The target is invasion protein IalB from Alphaproteobacteria.

Target sequence: MTRLIALVLAATTATAAWSQDLIDKGFVHGWNLMVDPALGNGCLIQTVYQDLSVVRLGYDELGNRGYFTVYNQAWGEIEDGKSYPVTFDLDGEKFEATAIGAKQDKIRGATVFFTDREFVHAIAQRNAMTVYGADGRQVMAIDLKGTAKALEYARECQKEQG

Starting minibinder: QELLSGFDSDAVKWYRRIFSNQANKDSETARYAFEKIKSIYESGGLSPEAAISILEGILEKMEKKGIKDEELISEIKSLIEKAKEELKAQ

The predicted pose of the binder on its target:
Amino acid sequence: MTRLIALVLAATTATAAWSQDLIDKGFVHGWNLMVDPALGNGCLIQTVYQDLSVVRLGYDELGNRGYFTVYNQAWGEIEDGKSYPVTFDLDGEKFEATAIGAKQDKIRGATVFFTDREFVHAIAQRNAMTVYGADGRQVMAIDLKGTAKALEYARECQKEQG
Amino acid sequence: QELLSGFDSDAVKWYRRIFSNQANKDSETARYAFEKIKSIYESGGLSPEAAISILEGILEKMEKKGIKDEELISEIKSLIEKAKEELKAQ
Repeated sequence: MTRLIALVLAATTATAAWSQDLIDKGFVHGWNLMVDPALGNGCLIQTVYQDLSVVRLGYDELGNRGYFTVYNQAWGEIEDGKSYPVTFDLDGEKFEATAIGAKQDKIRGATVFFTDREFVHAIAQRNAMTVYGADGRQVMAIDLKGTAKALEYARECQKEQG
Repeated sequence: QELLSGFDSDAVKWYRRIFSNQANKDSETARYAFEKIKSIYESGGLSPEAAISILEGILEKMEKKGIKDEELISEIKSLIEKAKEELKAQ
């Protein structure tokens, strides 16, 4: 019952469009803690890396899933909504996934969704992540040290959203 | 006199918002934001115009939050002046 109602609301709010601003909840341990009304008030953490990659880890409450998103101004060829096969290397352990192209204020990016939303915490506990595209070329590499502590604030934030 | 277009400023406004929000609590968070922008700019990752806009956003947030770290404010202003001189040299 609740999931069906939430899915209907998500479809209608996504088409309404101008209420897309993230709600800033402050800066914790090197990350901005925020709430995304477009994702059913999903809480997230966001930071910017040296290469201007904007990284988000959080919850999609409408889809009952976790997510990892990266935006980068250099990624002009990523198409919004398109599927891209990627391989994650998390401290030497490899995983295959599908990234979905995304766009924020003309900056292109990609999102990987996790059906088990706790998996975003397992990722955040790693030391490093390297992402490879379908051709085997490295697309990005980021330092994850300390990320798990910041993501726990998103977990607490999410309890407050109901 | 021609105003800057919203096209390039949309991306810069997004980064300005991100970094000014990182400087939202105290001098430590403001310094964190400043050091990230400084490092990116000095490595060639930002145009002088973008760096100026983002750094001014950090100063504005510091003023609004009452952050009185004189040394940090002086460092930020010094980098803004460096970027302005580079912009004039183009």

All structures and effects on binding are computed, and none has been tested experimentally.

After L to N at position 3, N to K at 21 and T to S at 29, the interface is plausibly more stable. Binder K21 grazes target L22 and M34 in addition to D24 and N32, S29 still rests on target F27, and position 3 makes no lasting contact. Elsewhere, binder F7 settles against target L52 and Q73, and binder R17 forms a salt bridge with target D105. This variant becomes the template, the design on which further substitutions are made.

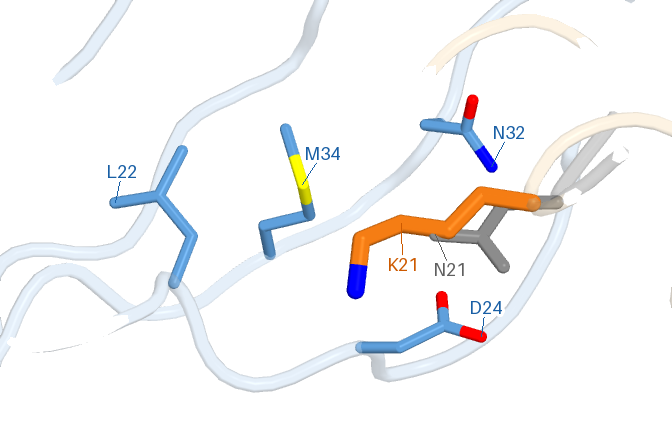
N to K at position 21 beside target L22, D24, N32 and M34, with the old side chain gray, the new one orange and target residues blue. In every panel, a dashed line is a polar contact in that particular model; the text follows the consensus of the predictions, so the two can differ.

Given I to V at position 18, S to P at 29 and K to R at 36, the variant is expected to fall far short of the template. It has no reliable placement on the target. Proline may disturb its helix, or arginine may miss the hydrogen bonds that K36 makes to target T47 and the V48 backbone.

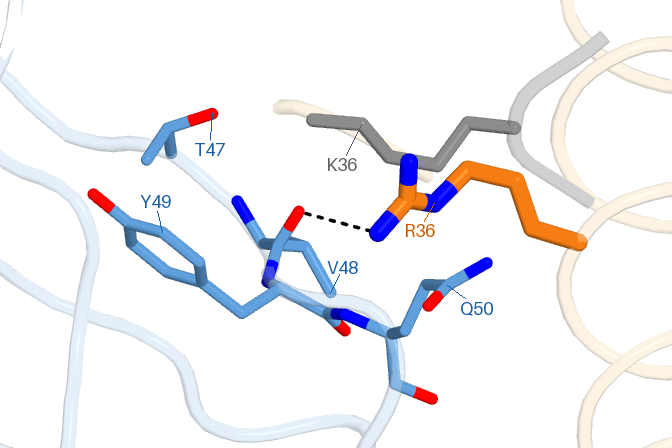
K to R at position 36, near target T47, V48, Y49 and Q50.

Changing I to A at position 18 and L to A at 46 is predicted to be neutral for binding. Binder A18 only brushes target V54, and position 46 loses its faint contact with target L52. Binder Y15 now leans on V54 and hydrogen-bonds to the target Q73 backbone, perhaps compensating. The template stays.

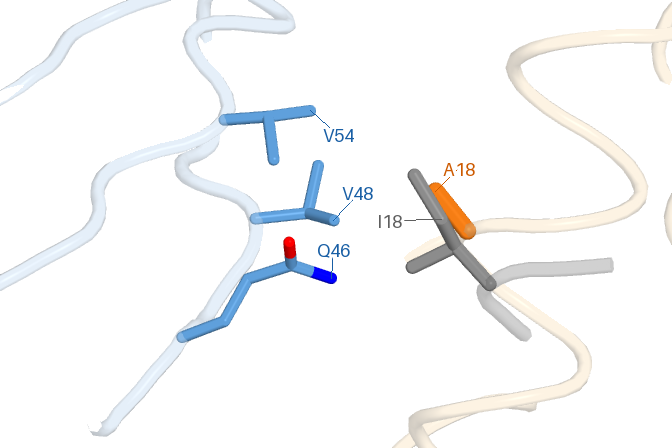
I to A at position 18, near target Q46, V48 and V54.

With D to Q at position 10, K to R at 21 and L to M at 46, the modeled association deteriorates sharply, and no dependable complex emerges. Glutamine lacks the charge for D10's salt bridge to target K106, a possible cause that this combination cannot isolate.

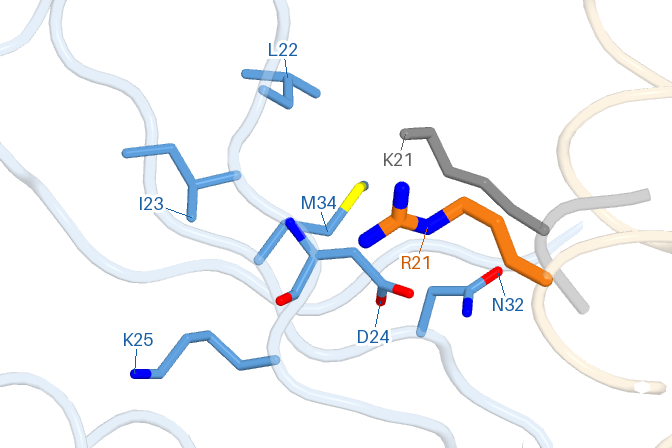
K to R at position 21, overlaid on the template's pose near target L22, D24, N32 and M34.

The interface after W to F at position 14 and I to V at 40 is plausibly more stable. The smaller ring keeps hold of target V54, Y71 and I107, and V40 still meets target Q50 and L52. Binder I18 gains target V48, and Y15 bonds to the target Q73 backbone. Slimmer hydrophobic side chains may let the helices seat better. Both substitutions enter the template.

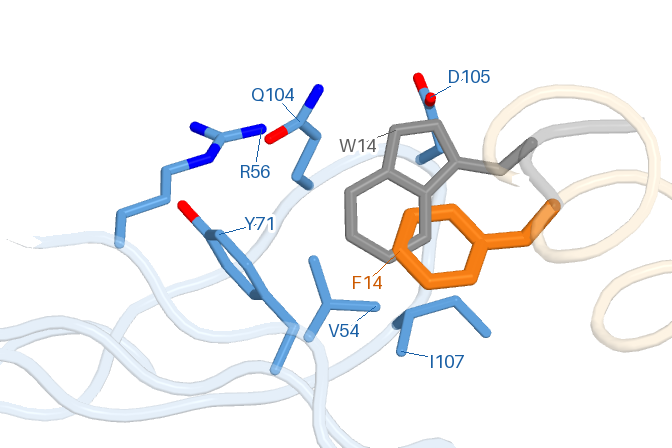
W to F at position 14, near target V54, Y71, D105 and I107.

Given F to Y at position 7, the variant is expected to bind far less well than the template. Binder F7 lies in a loop against target L52 and Q73, and adding just a hydroxyl leaves the binder's placement uncertain. The site may lack room or a hydrogen-bond partner for that group.

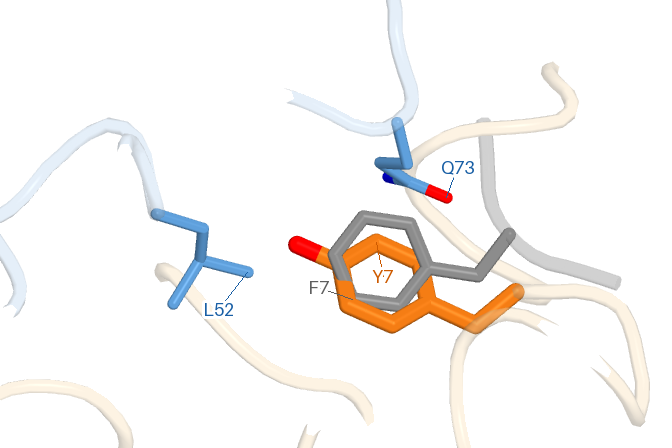
F to Y at position 7, near target L52 and Q73.

The L to Y change at position 87 is predicted to help binding greatly. Neither side chain, in the binder's last helix, steadily touches the target. Binder F19 picks up target L52, but the contacts do not explain so large a gain. Y87 joins the template.

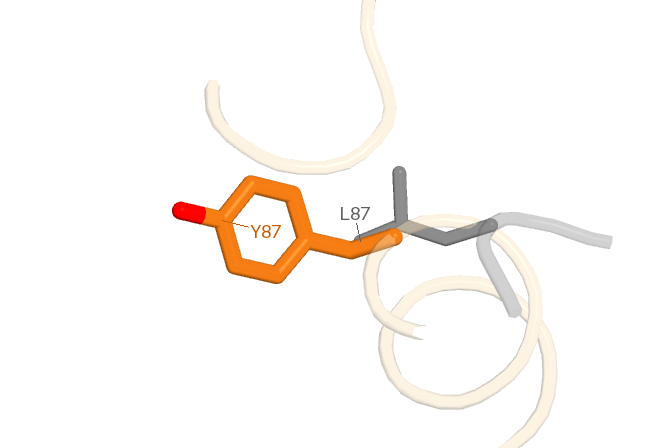
L to Y at position 87, with no target residue close enough to draw.

With F to L at position 7, Y to F at 32 and L to Y at 46, the predicted association weakens greatly. Binder L7 keeps target Q73 but loses L52, which binder Y46 now contacts. F32 still lies against target F27 and G30, while binder S39 loses its backbone hydrogen bond to target Q50. Alongside the tyrosine result, this suggests that position 7 prefers phenylalanine.

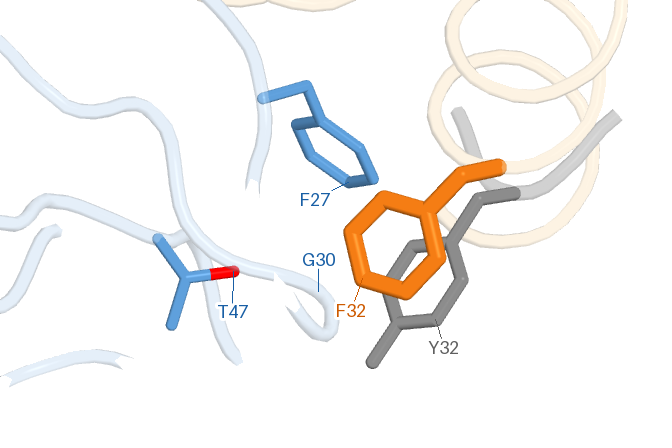
Y to F at position 32, near target F27, G30 and T47.

After Q to I at position 1, R to L at 17 and V to T at 40, the interface is plausibly less stable. Position 1 stays out of contact, and leucine forfeits the salt bridge to target D105. Binder T40 keeps target L52 and hydrogen-bonds to the target Q50 backbone, but binder S39 loses its backbone bond to Q50. A new hydrogen bond need not mean a net gain.

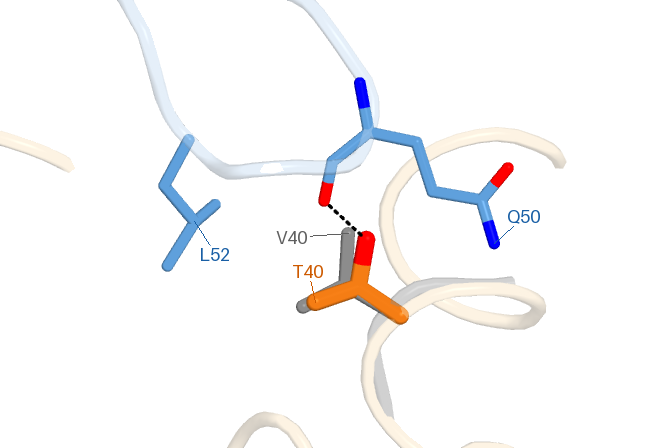
V to T at position 40, near target Q50 and L52.

Given D to E at position 10, F to A at 14 and K to L at 21, the variant is expected to trail the template badly. Its docking is unresolved. Alanine removes the ring that covers target V54, Y71 and I107, a likely cost. The other substitutions may also disturb the salt bridge to target K106 and the contacts with target N32 and M34.

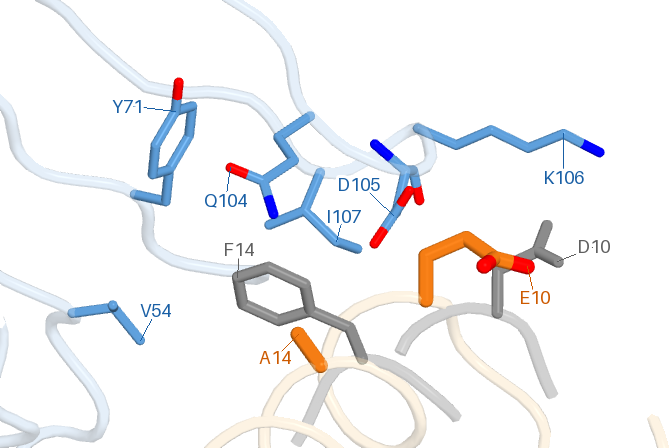
D to E at position 10 and F to A at 14, overlaid on the template's pose near target V54, Y71, K106 and I107.

Changing Y to M at position 15, K to I at 36 and S to N at 39 is predicted to help binding. All three positions give up hydrogen bonds: M15 simply rests on target Q73, I36 lies across target V48, Y49 and Q50, and N39 only skims Q50. Binder Q22 and Y32 gain bonds to the backbones of target G30 and V48, respectively, although the D105 salt bridge disappears. Nonpolar contact at 36, with neighbors satisfying the target's backbone, may suit this strand better. All three enter the template.

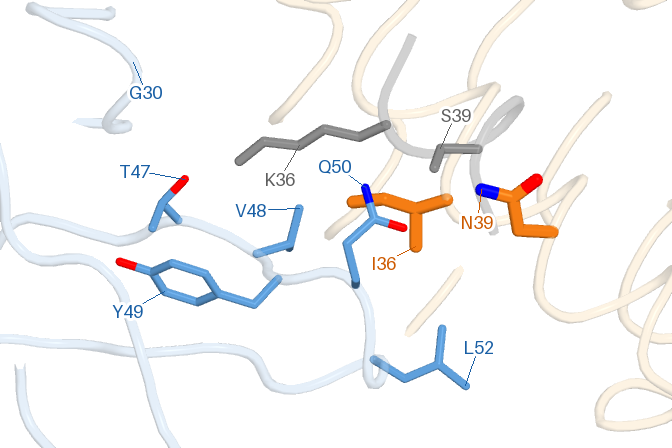
K to I at position 36 and S to N at 39, near target T47, V48, Y49 and Q50.

With F to E at position 14, R to K at 17 and Q to N at 22, the modeled association deteriorates severely. Binder E14 keeps target I107 but loses V54 and Y71, and a charge is probably unwelcome on that hydrophobic patch. The shorter N22 loses the hydrogen bonds to target G30 and T47. Binder K17 trades target Q20 for a salt bridge with D21, which does not rescue the variant.

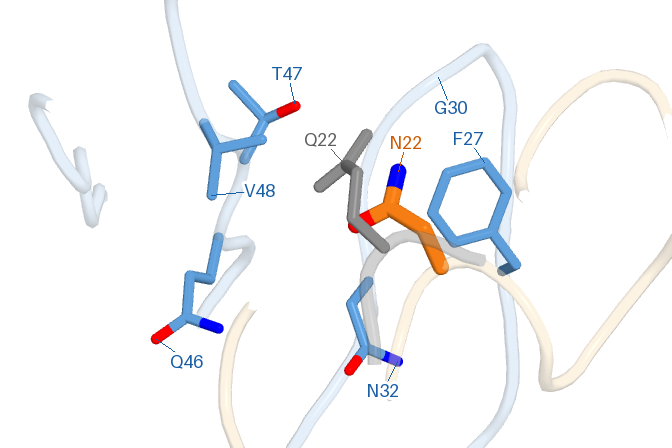
Q to N at position 22, near target F27, G30, T47 and V48.

The interface after I to L at position 18 and K to L at 21 is plausibly far less stable, with no trustworthy binding arrangement. In the template, I18 meets target Q46 and V54, and K21 lies along target M34. Since alanine was tolerated at 18 earlier, leucine's shape or the loss of K21 is a likelier cause than lost isoleucine contacts.

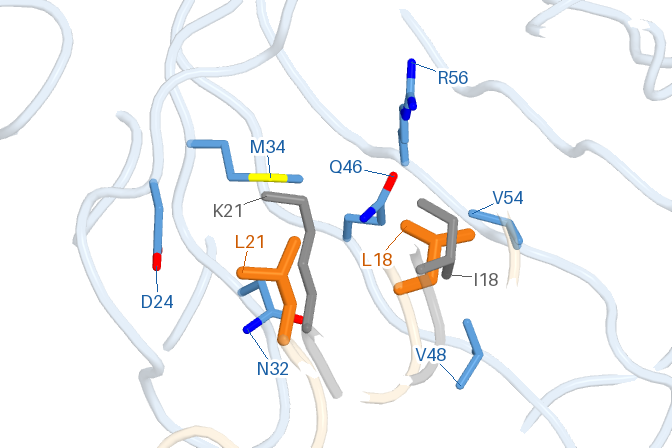
I to L at position 18 and K to L at 21, near target M34, Q46 and V54.

Given D to Q at position 8, K to H at 21 and K to D at 25, the variant is expected to fall well below the template. Binder Q8 lets go of target K106, H21 shifts from target M34 to a hydrogen bond with D24, and D25 stays on target F27. Binder F7 also loses target Q73 and A74, and Q22 its bond to target G30, suggesting a disturbance across the interface.

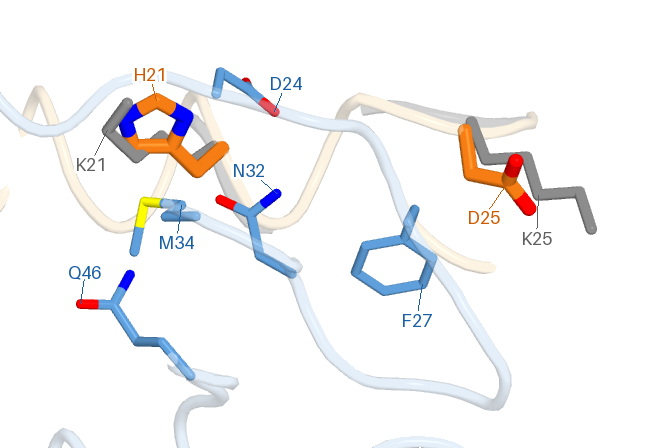
K to H at position 21 and K to D at 25, near target D24, F27 and M34.

Changing F to T at position 14 and Q to H at 22 is predicted to hurt binding severely, leaving no credible docked structure. Threonine is probably too small to cover target V54, Y71 and I107, and histidine may not reproduce glutamine's bonds to target G30 and T47.

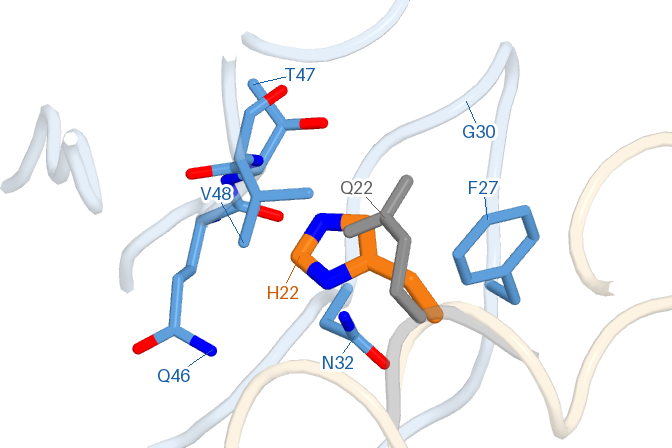
Q to H at position 22, overlaid on the template's pose near target F27, G30, T47 and V48.

The best design is the template carrying N3, F14, M15, K21, S29, I36, N39, V40 and Y87. Its interface is confidently modeled, and it is predicted to bind far better than the start.

Final sequence: QENLSGFDSDAVKFMRRIFSKQANKDSESARYAFEIIKNVYESGGLSPEAAISILEGILEKMEKKGIKDEELISEIKSLIEKAKEEYKAQ

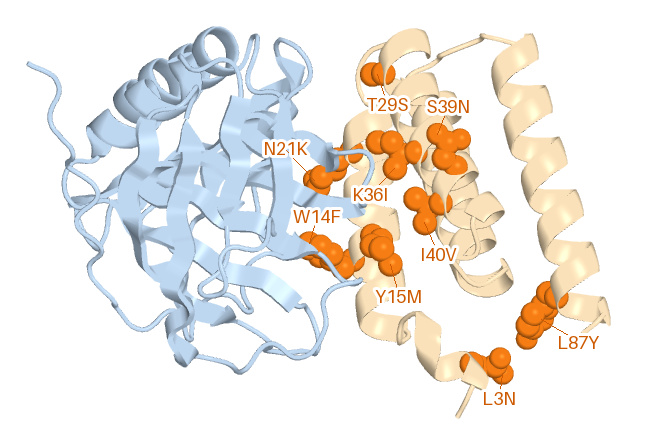
The final complex, with the target pale blue, the binder pale orange and side chains that differ from the start as orange spheres.

The predictions favor hydrophobic coverage of this target's strands, supported by well-placed hydrogen bonds. Binder position 14 wants an aromatic ring against target V54, Y71 and I107, and position 7 wants phenylalanine against target Q73 and A74. Nonpolar F19, I36 and V40 cover the target stretch from V48 to L52, while Q22 and Y32 bond to target G30, T47 and V48. Lysine at 21, beside target M34, is present in every improved design, and tyrosine at 87 is favored without a direct contact.

The models argue against tyrosine at 7, small or charged residues at 14, and replacing K21 or Q22. Only the first of these was tested alone, so the others remain inferences from combined substitutions.